# Fitting a minibinder to ribosomal protein uS8m

The surface this binder covers combines a helix with hydrophobic and positively charged side chains, an exposed strand edge and a neighboring loop. It belongs to small ribosomal subunit protein uS8m from Pezizomycotina fungi.

Target sequence, possibly one domain of the protein: MSLVNLAHICSHLQNAARARLGTTSIPYSKLHLALSVGLLKEGFISSVTTGSPSSPDAAFTPPTQTTISSKRLWLGLKYYENEPVMSKLTLVSKPTQRIWLGYEDLKQIGLGKDAGYVKGAEMGECIFVSTDRGVMELREAVRKMTGGQVLCRVR

Starting minibinder, 79 residues: GRIQAPAVIEGESENYYESQVIFYDAETGMIVDLEPVRVDKADNVAERRDEDSGRRYRVRIIRASDDGLLVAEVELLDQ

The predicted pose of the binder on its target:
Amino acid sequence: MSLVNLAHICSHLQNAARARLGTTSIPYSKLHLALSVGLLKEGFISSVTTGSPSSPDAAFTPPTQTTISSKRLWLGLKYYENEPVMSKLTLVSKPTQRIWLGYEDLKQIGLGKDAGYVKGAEMGECIFVSTDRGVMELREAVRKMTGGQVLCRVR
Amino acid sequence: GRIQAPAVIEGESENYYESQVIFYDAETGMIVDLEPVRVDKADNVAERRDEDSGRRYRVRIIRASDDGLLVAEVELLDQ
Repeated sequence: MSLVNLAHICSHLQNAARARLGTTSIPYSKLHLALSVGLLKEGFISSVTTGSPSSPDAAFTPPTQTTISSKRLWLGLKYYENEPVMSKLTLVSKPTQRIWLGYEDLKQIGLGKDAGYVKGAEMGECIFVSTDRGVMELREAVRKMTGGQVLCRVR
Repeated sequence: GRIQAPAVIEGESENYYESQVIFYDAETGMIVDLEPVRVDKADNVAERRDEDSGRRYRVRIIRASDDGLLVAEVELLDQ
């Protein structure tokens, strides 16, 4: 798992939203795909499509050994009345300080209370956690009574 | 319900391939969901039953790479 790459993605997506791009791409990886689907399911983005550096694919194409380094995920960005739906993405775990929390701490954070060096979630904010069952939003992790590494917060 | 799709296996551990079943809309190519799954290396096939829906599917390895990236096919075994 590369937290440096995740930090670049958070910055890139913020910049793309500020520029009001209709779509943008990020490098393909297992982590990036899982986060992208999380963003989709929470309504921050409108679509997730694999593709090349130049364009999204017209049909799903799985990565291969020879193409994985160039494969991209193309994300459709959403706007409401000229404002980005996904306006801020902030890395929580950093390469120098990884933050692992159990479900009890995650529950407090979901209720808006600070726990484990993490500020409580704001209204409309999602927090993504890498668990042994995959990447999921914090409230889902609480429902499944699992903890993990806190990746990022998105509002 | 959902349109079902081939999976990508993107990692491996000692006894398992770590994989993601990728659900996508066949008409648009858009990804709609993921489900992480393990495939036992001994037989390269896994059947999994989702506890909530009772949905079962077989994951079969189509391609393996030396760096742990795998491509798999997913067959939905029931609706």

All structures and binding effects here are computed rather than measured, so they may be mistaken.

At the start, binder Leu34 rests on the target helix, Ile31 forms a backbone hydrogen bond with the target strand, and Ile22 and Tyr24 meet target Phe60 in the loop. Mutations are always in the binder, and each variant is built from and compared with the best design so far.

## The binder's sheet and its flanking loops

What happens when Val8 to Ile, Asp33 to Leu and Arg63 to His are combined?

Result: Predicted affinity falls sharply. Originally, Val8 touches target Pro63, Asp33 forms a salt bridge with target Lys41, and Arg63 has no lasting contact. The variant cannot be placed reliably on the target. Leucine cannot keep the salt bridge, which may contribute.

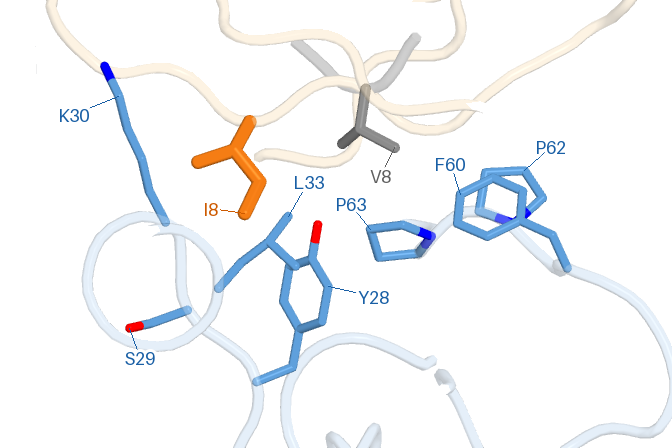
Val8 (gray) to Ile (orange), overlaid on the earlier pose, with target residues including Phe60 and Pro63 in blue. Throughout, dashed lines are the polar contacts of just the one model drawn; the text goes by what most predictions agree on, which may be fewer bonds.

How does the binder respond to Glu10 to Ile with Leu34 to Lys?

Result: Predicted binding is much weaker. Glu10 starts against target Lys30, and Leu34 against target Leu33, Ala34 and Val37. No dependable binding arrangement emerges, but putting a charge on that hydrophobic patch is plausibly costly.

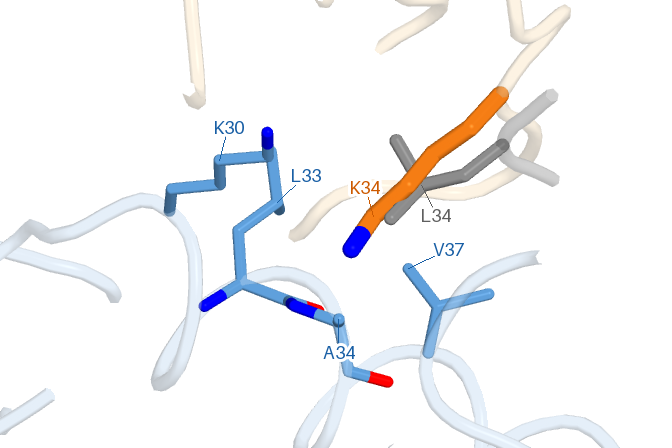
Leu34 to Lys, overlaid on the earlier pose beside target Leu33, Ala34 and Val37.

What do the larger side chains of Gln20 to Trp, Ile22 to Trp and Gly29 to Ile do?

Result: The calculation strongly disfavors them. Ile22, on the second strand, fits against target Leu33 and Phe60, while Gln20 and Gly29 only graze the target. Crowding is a possible cause, though the new contacts are unresolved.

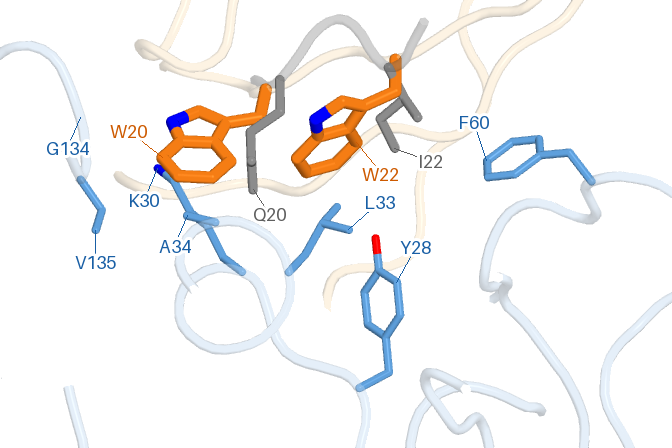
Ile22 to Trp and Gln20 to Trp, superimposed on the earlier pose near target Lys30, Leu33 and Phe60.

What about Ile22 to Leu, Asp33 to Glu and Leu69 to Lys?

Result: These are expected to reduce affinity greatly. The first two keep their chemistry but change shape or reach, and the third puts a charge where Leu69 lies against target Thr64 and Ile68. With the variant's placement uncertain, any of them could be responsible.

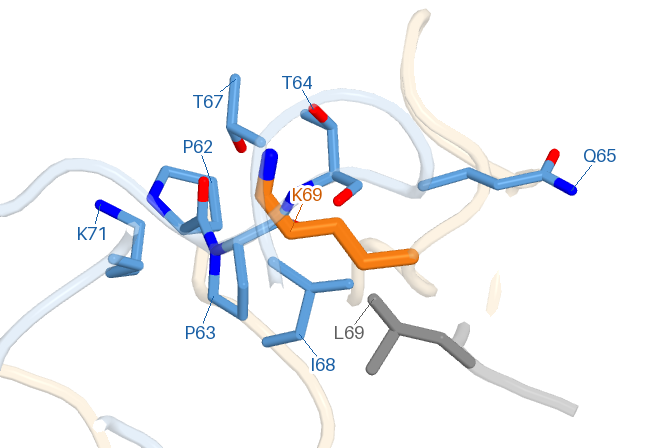
Leu69 to Lys, overlaid on the earlier pose near target Thr64 and Ile68.

How do Val8 to Phe, Gly29 to Trp and Asp67 to Gln fare?

Result: Predicted affinity falls. Before mutation, Val8 meets target Pro63, Gly29 skims target Thr49 and Ala58 through Phe60, and Asp67 brushes target Gln65. Large rings may be hard to accommodate here, but there is no trustworthy pose to check.

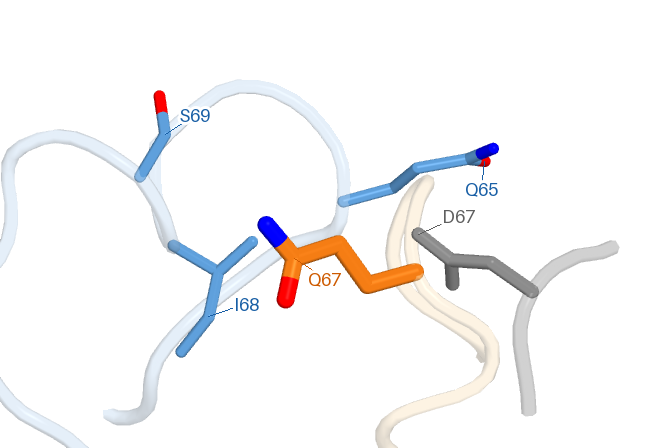
Asp67 to Gln, set on the earlier pose beside target Gln65 and Ile68.

What follows from Glu10 to Lys, Glu18 to Gln and Arg63 to Met?

Result: Predicted binding is weaker. Of the original residues, only Glu10 steadily contacts the target, at Lys30. Repulsion between lysines is a reasonable inference, although the variant's position is unclear.

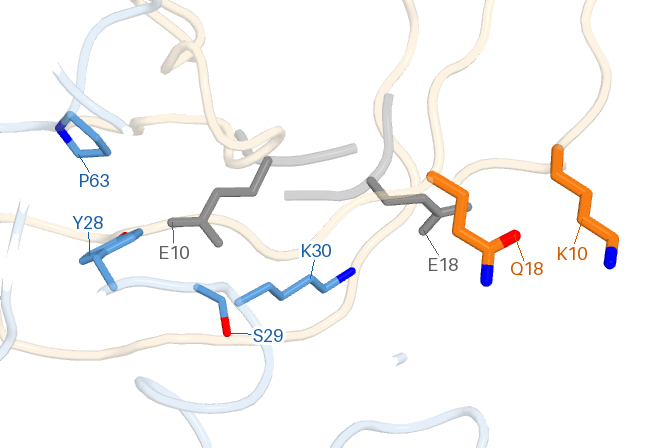
Glu10 to Lys and Glu18 to Gln, overlaid on the earlier pose with target Tyr28 and Lys30.

Where do Glu10 to Ile, Ile22 to Val and Asp67 to Ala lead?

Result: The set is disfavored by the calculation. It removes the acids near target Lys30 and Gln65 and shortens the side chain facing target Leu33 and Phe60. No reliable complex is available to separate these effects.

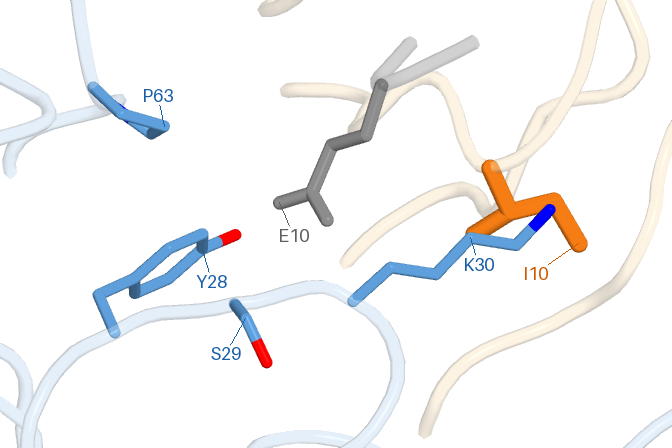
Glu10 to Ile, superimposed on the earlier pose near target Ser29 and Lys30.

What is the effect of Ile22 to Ser with Asp67 to Asn?

Result: Predicted affinity falls steeply, and the starting design remains the best so far. The variant has no well-defined placement. Since Asp67 only grazes target Gln65, the likelier cause is a small polar serine replacing the hydrophobic contact with target Leu33 and Phe60.

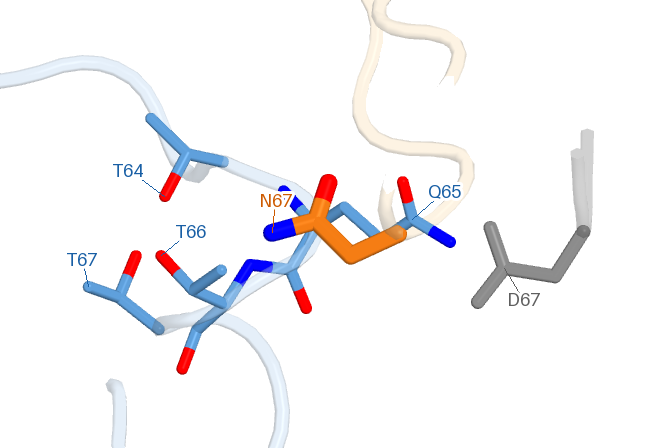
Asp67 to Asn, overlaid on the earlier pose near target Thr64 and Gln65.

## Along the target helix and the adjoining surface

How do Glu10 to Asp, Ile22 to Val and Ala64 to Ser perform together?

Result: Predicted affinity rises sharply, and all three are carried forward. Asp10 still lies against target Lys30 and now forms a salt bridge with it, suggesting that the shorter acid positions its charge better. Val22 keeps target Phe60 but loses Leu33, while binder Val8 gains contact with target Phe60. Position 64 has no steady contact either way. The salt bridge is an appealing explanation, but no variant isolates it.

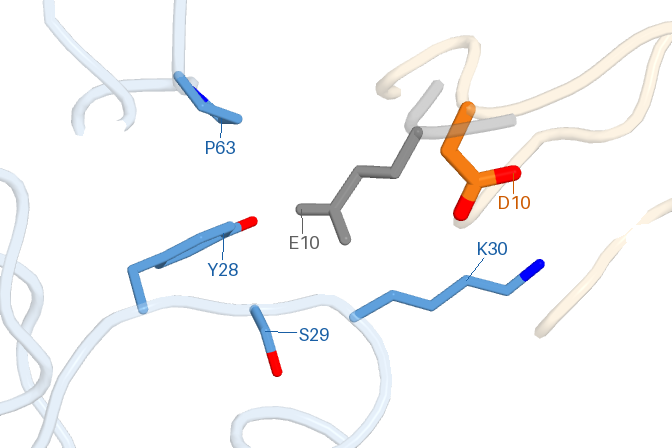
Glu10 to Asp, with target Tyr28, Ser29, Lys30 and Pro63.

What comes of Val8 to Ser, Leu34 to Gln and Pro36 to Asn?

Result: This combination is expected to reduce affinity. Ser8 gives up target Phe60 and Pro63, Gln34 loses target Leu33, and position 36 still skims target Arg133 and Gly134. The binder shifts, bringing its Gln20 to target Lys30 and its Val22 to target Leu33, but breaking the salt bridge from its Asp52 to target Lys41. The gains apparently do not cover the losses.

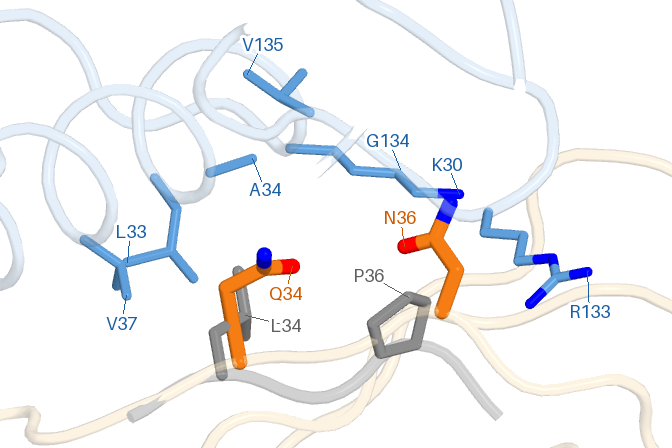
Leu34 to Gln and Pro36 to Asn, with target Leu33, Ala34, Val37 and Arg133.

What happens with Pro6 to Ser and Val8 to Arg?

Result: Predicted binding is far weaker. Both original residues sit on the first strand and touch target Phe60, with Val8 also reaching target Pro63. The variant cannot be positioned with confidence, but a long, charged arginine may suit this nonpolar surface poorly.

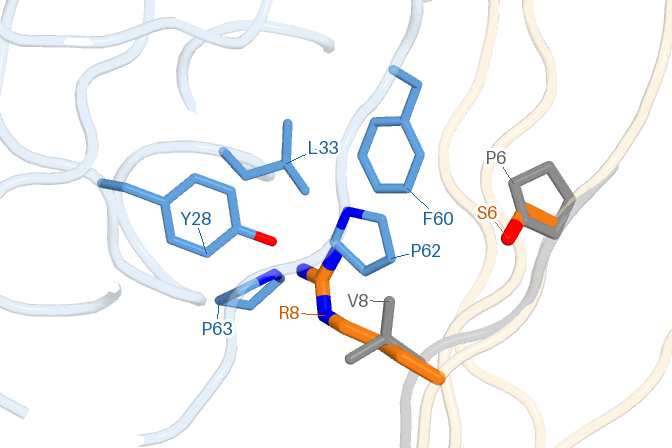
Val8 to Arg and Pro6 to Ser, set on the earlier pose near target Phe60, Pro62 and Pro63.

How does the interface take Thr28 to Tyr, Leu34 to Tyr and Pro36 to Gln?

Result: The variant is heavily disfavored by the calculation. Tyr34 gains a hydrogen bond to the backbone of target Val135, and Gln36 gains one to target Lys30. However, Tyr34 loses target Leu33, binder Val8 leaves target Phe60, and position 28 no longer brushes target Ala58. Hydrogen bonds must compete with water, so they may not repay lost hydrophobic packing.

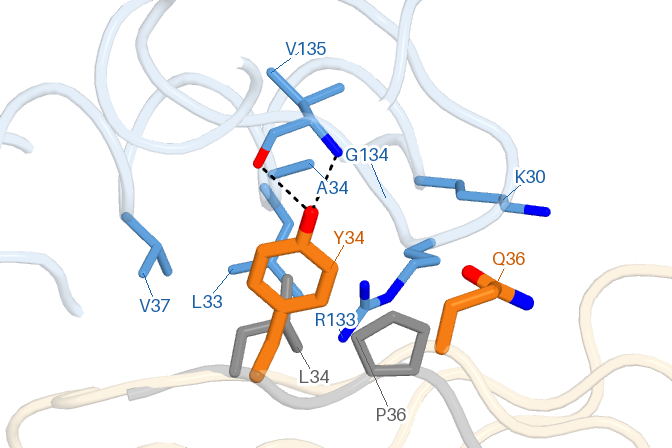
Leu34 to Tyr and Pro36 to Gln, with target Lys30, Leu33, Val37 and Val135.

## The target loop around Phe60

What do Pro6 to Trp and Glu47 to Asp bring?

Result: Predicted binding is stronger, making this the best design so far. Where proline touches only target Phe60, Trp6 also covers Pro62 and Pro63, although binder Val8 loses its contacts with that loop. Aromatic rings often stack well against prolines. Position 47 has no steady contact, so tryptophan is the likelier contributor, though it is not tested alone.

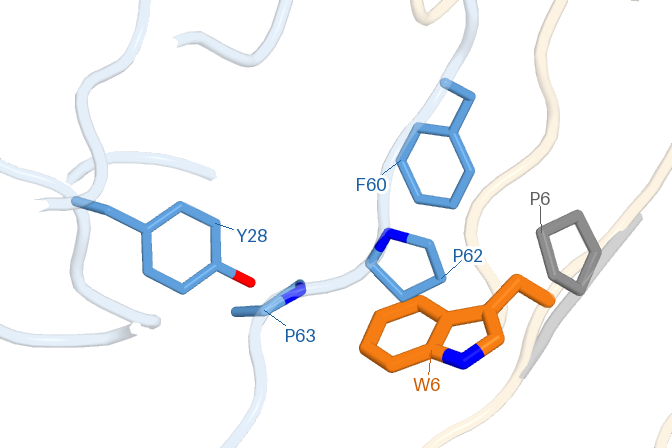
Pro6 to Trp, with target Phe60, Pro62 and Pro63.

What follows from Trp6 to Tyr, Gln20 to Asp and Val22 to Ile?

Result: The trio is expected to enhance affinity and is carried forward. Tyr6 keeps the same loop partners as tryptophan. The restored Ile22 reaches target Leu33 and Pro63 as well as Phe60, and Asp20 lightly touches target Lys30, where glutamine had no steady contact. Fuller packing and charge attraction may both help.

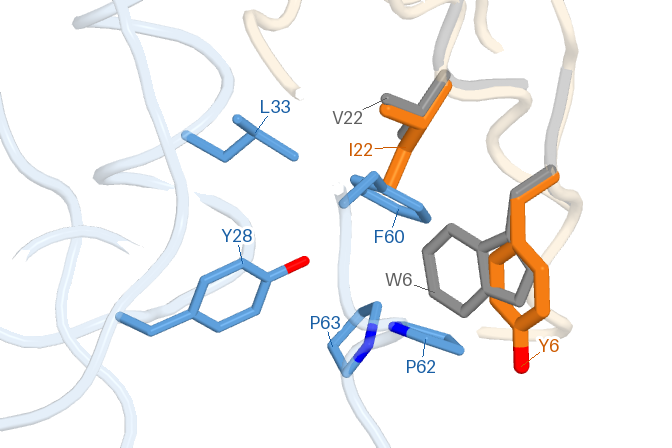
Trp6 to Tyr and Val22 to Ile, with target Leu33, Phe60, Pro62 and Pro63.

How do Tyr6 to Ser, Ile9 to Leu and Arg48 to Lys compare?

Result: Predicted affinity is about the same, and the mutations are not kept. Ser6 retains target Phe60 but loses both prolines, while positions 9 and 48 stay without lasting contacts. Binder Val8 regains target Pro63, which may compensate. A ring at position 6 therefore seems dispensable in this setting.

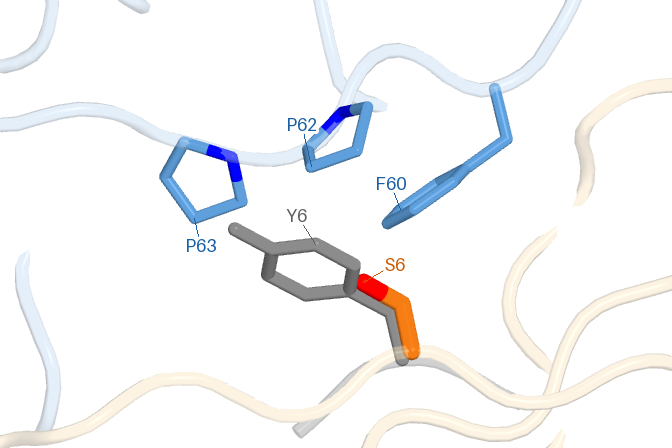
Tyr6 to Ser, with target Phe60, Pro62 and Pro63.

## The binder's second strand

What is the effect of Ile22 to Thr with Ile62 to Val?

Result: Predicted affinity falls. Thr22 holds target Phe60 but loses Leu33 and Pro63, and binder Tyr6 also loses target Pro63. Position 62 makes no steady target contact, which points to the smaller, more polar threonine as the probable cause.

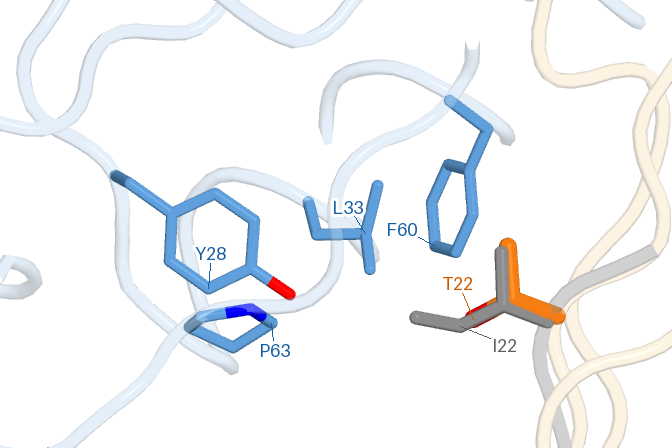
Ile22 to Thr, with target Leu33, Phe60 and Pro63.

Where do Ser19 to Val and Asp67 to Ser lead?

Result: Predicted binding is essentially unchanged, so the best design so far stays. Neither position has a lasting target contact before or after, consistent with the lack of effect.

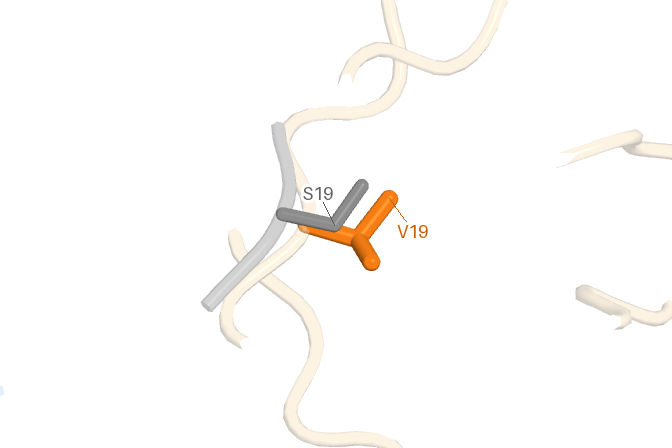
Ser19 to Val, with no target residue near enough to show.

## The whole interface

The best design overall has this sequence: GRIQAYAVIDGESENYYESDVIFYDAETGMIVDLEPVRVDKADNVADRRDEDSGRRYRVRIIRSSDDGLLVAEVELLDQ

It carries Pro6 to Tyr, Glu10 to Asp, Gln20 to Asp, Glu47 to Asp and Ala64 to Ser, with position 22 back at isoleucine. Its predicted binding is far stronger than the starting design's, and its interface is modelled with confidence.

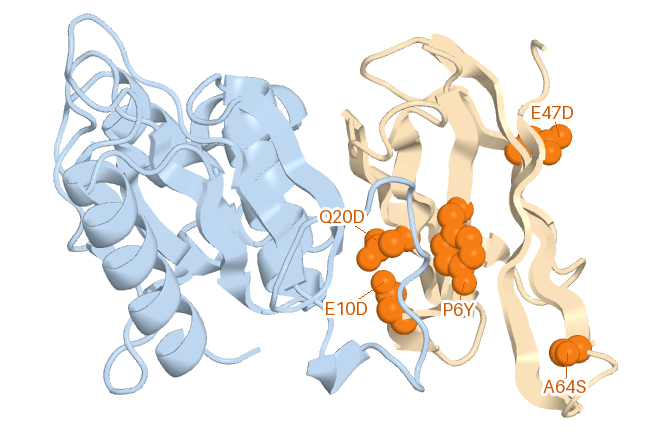
The final complex, with the target pale blue, the binder pale orange and side chains that differ from the start as orange spheres.

The predictions favor a hydrophobic center linking the target's helix and loop. Binder Leu34 covers target Leu33, Ala34 and Val37, while binder Ile22 spans target Leu33, Phe60 and Pro63, with valine workable in one combination. Binder Tyr24 and Ile31 add to the packing around target Phe60, and binder Met30 and Ile31 line the target strand at Ser47 and Val48, the latter through a backbone hydrogen bond. Tyrosine or tryptophan at binder position 6 extends the coverage to target Pro62, though serine can be tolerated.

Around this center, the predictions favor acids facing lysines: binder Asp10 with target Lys30, and binder Asp33 and Asp52 with target Lys41. Binder Glu51 also pairs with target Lys144, despite lying near target Glu140.

The changes to avoid, judging from disfavored combinations rather than single mutations, are polar or very bulky side chains at binder positions 8, 22 and 34, and loss of the negative charge at 10 or 33. Even conservative swaps at 8, 22 and 33 appear in strongly disfavored variants, so shape probably matters alongside chemistry.